The target was a helix-turn-helix transcriptional regulator from Paenibacillus.

Target sequence: MTKPFRTWKDIKAELDYASETKKKAISFAAQLTNTILKRQHSYDISTADLANKAGVNAWEVEELKREDVIPSFDLLIKLAIALDVEFIIK

Starting nanobody, numbered sequentially along its chain: QVQLQESGGGLVQAGGSLRLSCAASGITDNNYAAAWYRQTPGKQRERIAIILSPISIFYVDSVKGRFTISRDDAKNTMYLQMNSLIPEDTAVYYCNLKDRDVDIGEQFWGRGTQVTVSS

The predicted pose of the binder on its target:
Amino acid sequence: MTKPFRTWKDIKAELDYASETKKKAISFAAQLTNTILKRQHSYDISTADLANKAGVNAWEVEELKREDVIPSFDLLIKLAIALDVEFIIK
Amino acid sequence: QVQLQESGGGLVQAGGSLRLSCAASGITDNNYAAAWYRQTPGKQRERIAIILSPISIFYVDSVKGRFTISRDDAKNTMYLQMNSLIPEDTAVYYCNLKDRDVDIGEQFWGRGTQVTVSS
């Protein structure tokens, strides 16, 4: 049995799904990053102290402000725990 | 209305210890980060310890290893254990609660308690 042809509709659906997945990942990372930075500022916690508490490098915390880099999930969770950020999934 | 009352201050010799308490009343929930500040005459009030959670506590370098902040949510009371006191620790100590919702930004202060460390 030969492989069925993939139509342009099939190819577009796969590309749309991948694009939507990337958009959601970026949106999630951006929301969590913003929450982390707002709380750090609100509590007046230095980047050095936050990095030390979270067990990460200070340059990783500084990189949160970059728009061209998506922070790793591990980094975001470590920082969120250090700042007592709550997660609520509805 | 949230109200904070510090206690446990006083006069102590260098090398000694004190335990400060901060009792909170009028709290409807536990949505506050807790902190201790101190102030010497002529200087700005300085945050020396903050507790965000049982595993996330921050100290300034001058008190690390000597002071321990803790809280008892069941009693709505925060503590500062101060060990190995030095004359430079002489100050008025204030407890502080700050709303965890950064958009609200509300915070509350106690009246302060004097700690005096003699040489």

All structures and changes in binding described here were predicted by computation, not measured.

The first mutant carried I57T in CDR2, where Ile57 hydrogen-bonded through its backbone to the target's Lys53. Computed binding stayed about level, and the starting design remained the baseline. Threonine made the same bond, as expected of a contact that does not use the side chain.

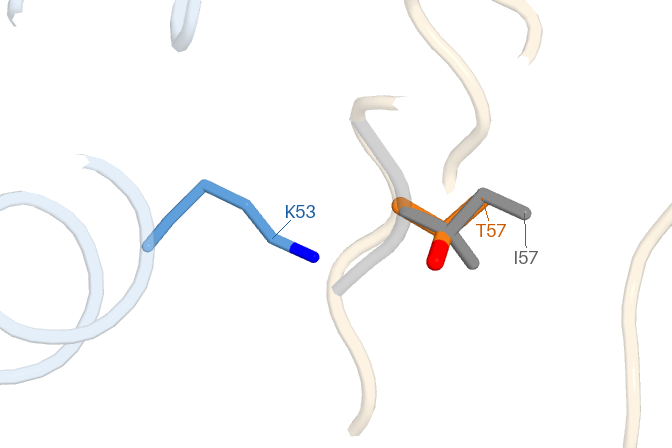
I57T beside the target's Lys53, with the old side chain in gray, the new one in orange and target residues in blue. Dashes in these pictures mark polar contacts in a single prediction; the text goes by what most predictions agree on, which may be fewer bonds.

K98V and D103G changed two charged CDR3 residues. Lys98 had hydrogen-bonded to the backbone of the target's Ser42 and rested against Tyr43, while Asp103 formed a salt bridge with the target's Lys38. The pair was predicted to impair binding. Valine kept only the Tyr43 contact and glycine merely grazed Ser42, so losing either polar link, or both, probably explained the decline.

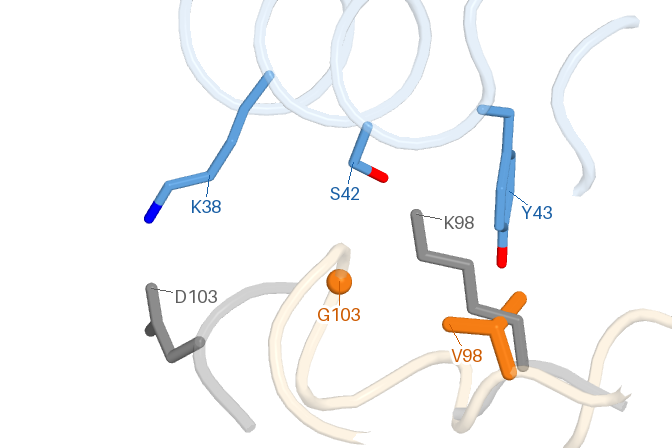
K98V and D103G with the target's Lys38, Ser42 and Tyr43.

I50L, L52W and I57F all lay in CDR2. Ile50 and Leu52 had packed against the target's Tyr43, Leu52 also reached Leu83, and Ile57 made the backbone bond to Lys53. By the model, this mutant was far less likely to bind. It could not be placed reliably on the target, so crowding by the aromatic rings was only a possible explanation.

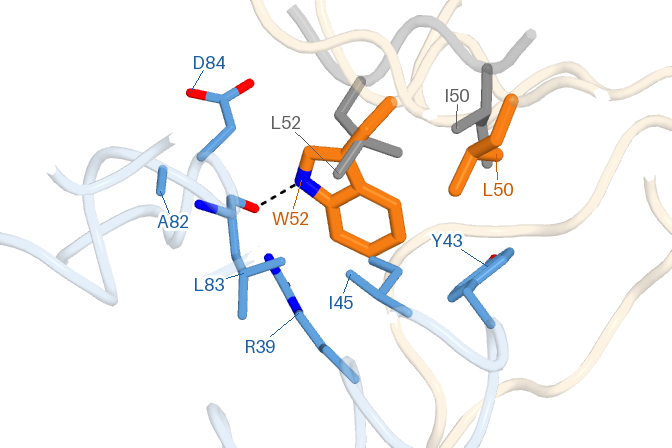
L52W and I50L near the target's Tyr43, Ile45 and Leu83.

S56N lengthened a CDR2 serine that had touched the target's Ala82 and hydrogen-bonded to its backbone. Computed binding went up, and this mutant became the baseline. Asparagine bonded to the backbone of the target's Ile81 instead, and the binder's framework residue Tyr37 gained a hydrogen bond to Asp44. The longer amide may have reached the helix's backbone while letting the nanobody settle more favorably.

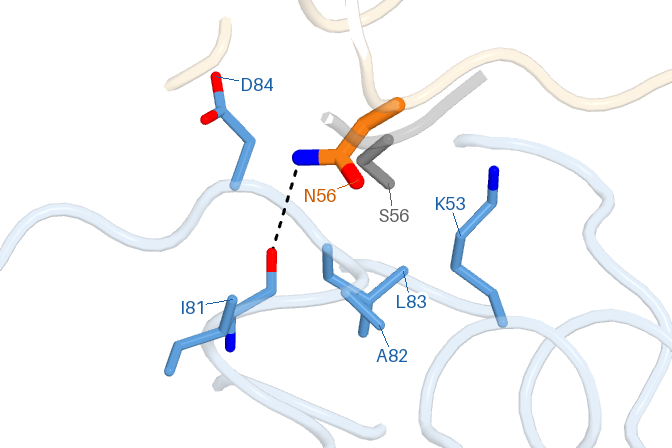
S56N beside the target's Ile81, Ala82 and Asp84.

The next mutant combined L52F and Y59G in CDR2 with D103S in CDR3. Leu52 had lain against the target's Tyr43, Leu83 and Asp84, Tyr59 had brushed Asp49, and Asp103 had paired with Lys38. These substitutions were predicted to impair binding severely. No dependable complex emerged to distinguish the effects of added bulk, a looser backbone and a lost charge.

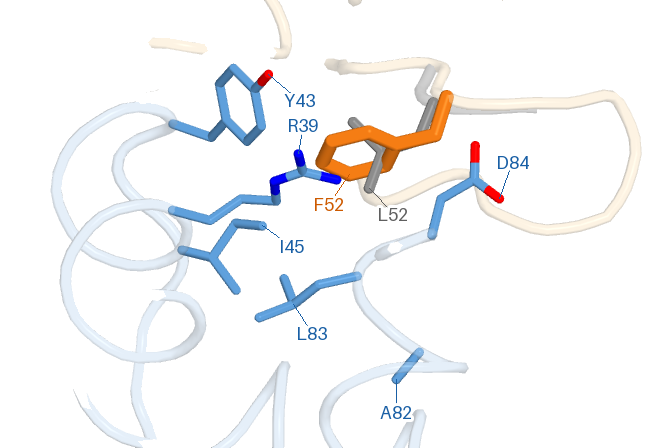
L52F near the target's Tyr43, Leu83 and Asp84.

A33V enlarged a CDR1 residue touching the target's Tyr43, and D99P replaced a CDR3 aspartate with no lasting target contact. Together they were predicted to improve binding, and both entered the baseline. Val33 still met Tyr43, while Pro99 gained a backbone hydrogen bond to it. Fuller packing against the ring or a stiffer loop could have been responsible.

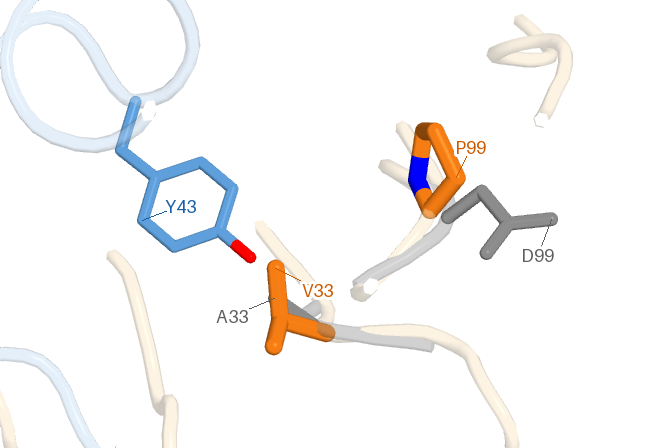
A33V and D99P with the target's Tyr43.

P99Y then exchanged that proline, whose backbone bonded to the target's Tyr43, for an aromatic residue. Computed binding went down. Tyrosine found no stable partner, and the binder's neighboring Lys98 lost its bond to Ser42. Since aspartate had also failed to engage the target here, proline probably helped by shaping the loop.

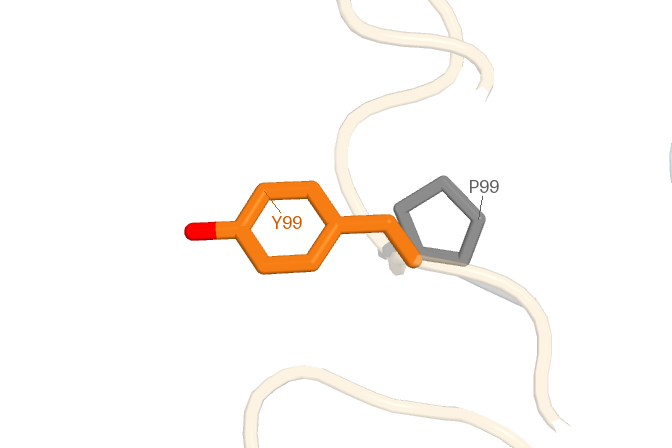
P99Y, with no target residue near enough to be drawn.

P54R put a positive charge in CDR2, where Pro54 had no consistent contact with the target. The mutant was about as likely to bind, by the model, and was not kept. Arginine also stayed clear of the target, which likely explained the tolerance.

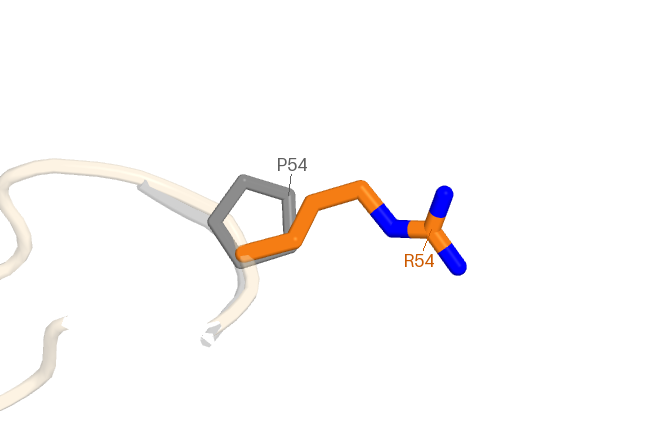
P54R, with no target residue within drawing range.

I57T returned alongside V102P and Q107E in CDR3. Ile57 had its backbone bond to the target's Lys53, Val102 touched Lys38 and Ser42, and Gln107 had no regular partner. Computed binding rose, and all three joined the baseline.

Thr57 kept its bond, Pro102 lay against the target's Arg39 and Ser42, and Glu107 remained out of contact. The binder's Asn56 now hydrogen-bonded to Asp84 and the Ala82 backbone in place of Ile81. Its Arg100 took over the Tyr43 bond from Pro99 and gave up a salt bridge with Asp84. As I57T alone had been neutral earlier, the CDR3 substitutions were the likelier cause, perhaps through further stiffening by proline.

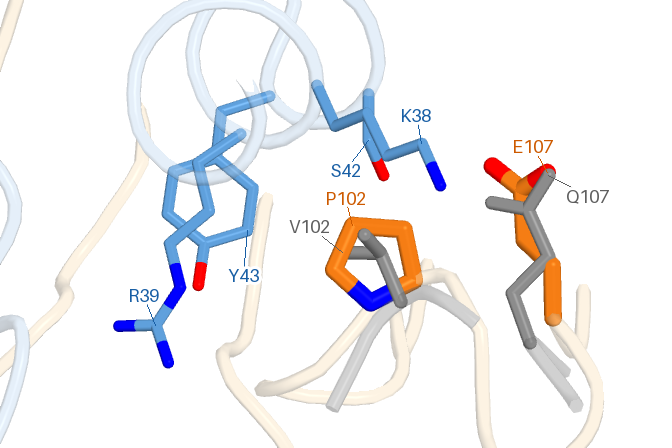
V102P and Q107E, shown with the target's Lys38, Arg39, Ser42 and Tyr43.

L52F, S53E and Y59V altered CDR2, where Leu52 contacted the target's Tyr43, Leu83 and Asp84, Ser53 skimmed Asp84, and Tyr59 skimmed Asp49. The model made this mutant much less likely to bind. Phenylalanine traded Leu83 for Ile45, Val59 lost touch, and Glu53 brought a negative charge close to Asp84, which lost its bond to the binder's Asn56. Repulsion and altered packing were both plausible causes.

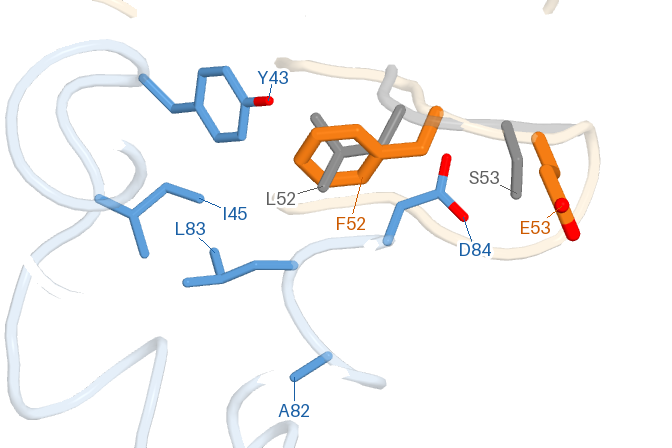
L52F and S53E with the target's Tyr43, Ile45, Leu83 and Asp84.

L52P changed only the leucine spanning the target's Tyr43, Leu83 and Asp84. Computed binding fell sharply. Proline reached Tyr43 alone, and the binder's Asn56 lost its bonds to Ala82 and Asp84, returning to Ile81. Leucine's length and shape apparently bridged this patch, although proline may also have distorted the CDR2 backbone.

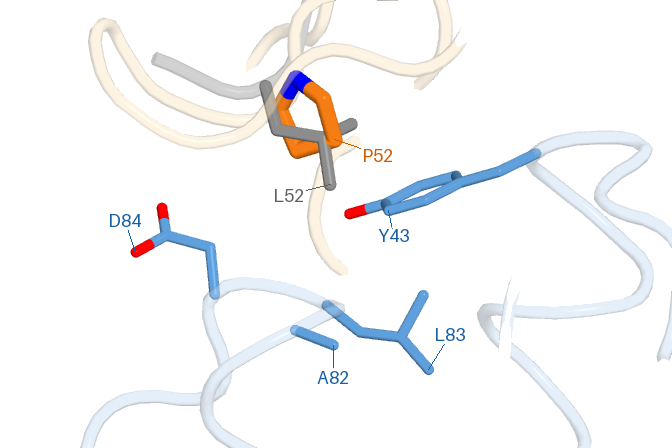
L52P beside the target's Tyr43, Ala82, Leu83 and Asp84.

T57I, P99N and P102V came next. Thr57 had bonded to the target's Lys53, Pro99 now only grazed Tyr43, and Pro102 rested on Arg39 and Ser42. The combination was predicted to impair binding greatly. Ile57 hardly met Lys53, Asn99 had no steady partner, and the binder's Lys98 lost its Ser42 bond. Val102 added a Lys38 contact, but removing both prolines may have left CDR3 too flexible to benefit.

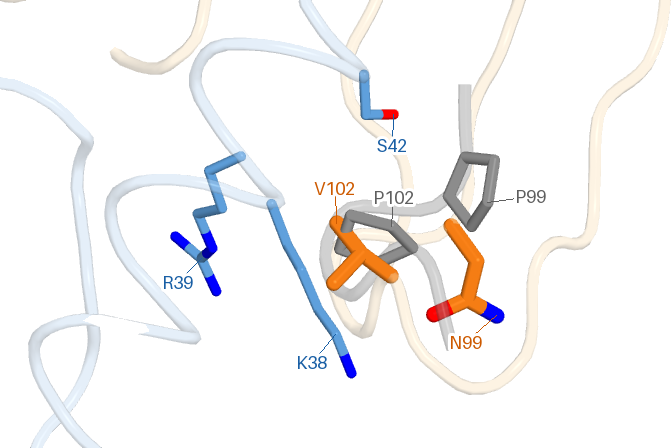
P102V and P99N near the target's Lys38, Arg39 and Ser42.

S53Y and N56M introduced larger CDR2 side chains. Ser53 had lightly touched the target's Asp84, while Asn56 hydrogen-bonded to Asp84 and the Ala82 backbone. This mutant was far less likely to bind, by the model. Tyrosine still only brushed Asp84, and methionine lay against Lys53 and Ala82 without hydrogen bonding. New salt bridges from the binder's Arg100 to Asp84 and Glu86 apparently could not replace the amide's bonds.

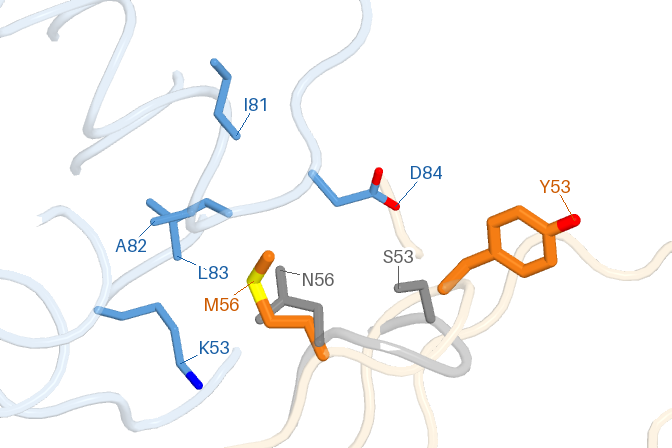
N56M and S53Y with the target's Lys53, Ala82 and Asp84.

Another mutant carried N56R, T57G and D103W, at positions that had bonded to the target's Ala82 and Asp84, to Lys53, and to Lys38, respectively. Computed binding dropped steeply. Arg56 bonded to the Ile81 backbone, Gly57 kept the Lys53 bond, and Trp103 spread over Asn34, Thr35 and Lys38. The broader packing probably did not repay the loss of the Lys38 salt bridge and the asparagine's bonds.

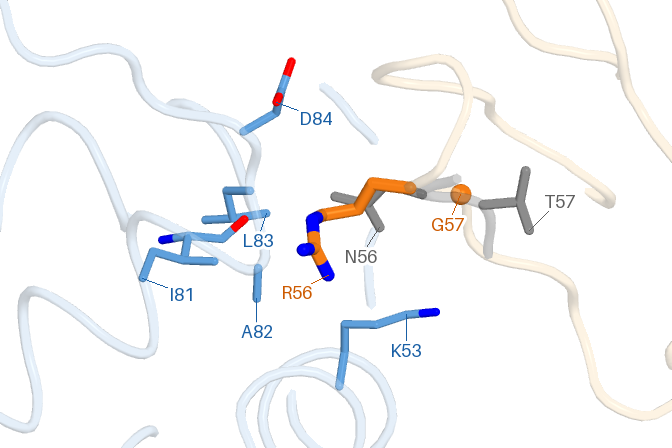
N56R and T57G near the target's Lys53, Ile81, Ala82 and Asp84.

F58M in CDR2 was combined with K98H and D103E. Phe58 had covered the target's Ile45, Asp49 and Lys53, Lys98 engaged Ser42 and Tyr43, and Asp103 paired with Lys38. A large impairment of binding was predicted. His98 and Glu103 preserved their predecessors' contacts, whereas Met58 missed Asp49 and the binder's Asn56 lost its Asp84 bond. This suggested a need for the flat ring, though the contacts only partly explained so large a drop.

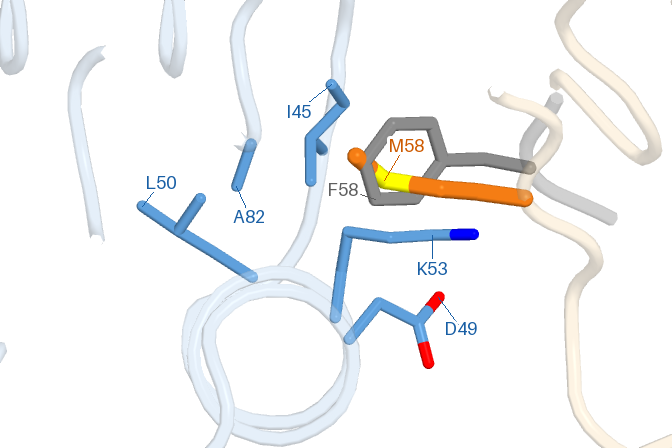
F58M with the target's Ile45, Asp49 and Lys53.

V33A and N56A shortened the valine against the target's Tyr43 and the asparagine bonded to Ala82 and Asp84. Computed binding went down markedly. Ala33 still touched Tyr43, but Ala56 scarcely reached Ile81 and Ala82, and the binder's Tyr37 and Lys98 lost their bonds to Asp44 and Ser42. A methyl group cannot hydrogen-bond, making position 56 the likelier culprit.

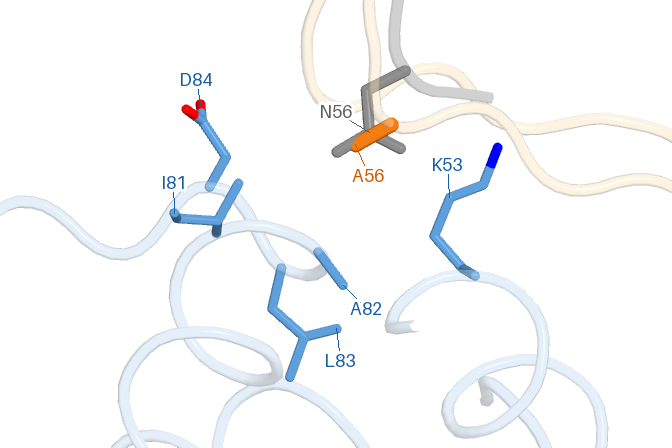
N56A beside the target's Ile81, Ala82 and Asp84.

L52E, N56D and F58Y made CDR2 more polar. Leu52 had packed against the target's Tyr43, Leu83 and Asp84, Asn56 bonded to Ala82 and Asp84, and Phe58 covered Ile45, Asp49 and Lys53. By the model, the mutant was much less likely to bind. Its placement was too uncertain to assign contacts, but two new carboxylates near Asp84 could well have been repelled.

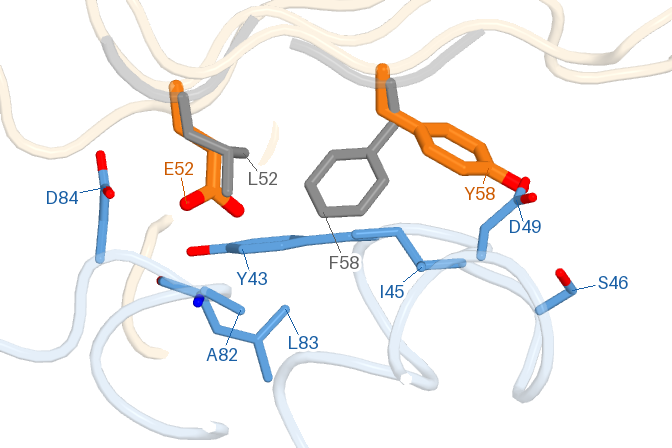
L52E and F58Y, overlaid on the baseline's pose, near the target's Tyr43, Ile45, Asp49 and Asp84.

The best design therefore carried A33V, S56N, I57T, D99P, V102P and Q107E. It had a confidently modelled interface and was predicted to bind far better than the starting nanobody.

Final sequence: QVQLQESGGGLVQAGGSLRLSCAASGITDNNYVAAWYRQTPGKQRERIAIILSPINTFYVDSVKGRFTISRDDAKNTMYLQMNSLIPEDTAVYYCNLKPRDPDIGEEFWGRGTQVTVSS

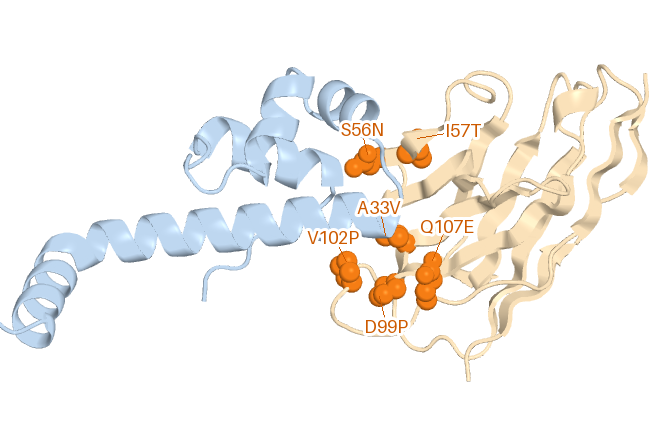
The whole final complex, with the target in pale blue, the binder in pale orange and the substituted side chains as orange spheres.

The predictions favored aliphatic binder residues at positions 33, 50 and 52 around the target's Tyr43, with Leu52 extending to Leu83. They favored asparagine at 56, bonding to the target's Ala82 backbone and Asp84, and phenylalanine at 58, covering Ile45, Asp49 and Lys53. In CDR3, they favored prolines at 99 and 102, a hydrogen-bond donor such as Lys98 for the target's Ser42 backbone, and Asp103 opposite Lys38. The binder's framework also contributed, with Tyr37 and Arg47 meeting Asp44 and Lys64 pairing with Asp49.

They disfavored proline or aromatic bulk at binder position 52, acidic residues near the target's Asp84, and giving up the amide at 56 or the CDR3 prolines, even for extra packing or salt bridges. The evidence was firmest for Leu52, Asn56 and Pro99, each tested by a single substitution, while the other preferences rested on combined substitutions or modelled contacts.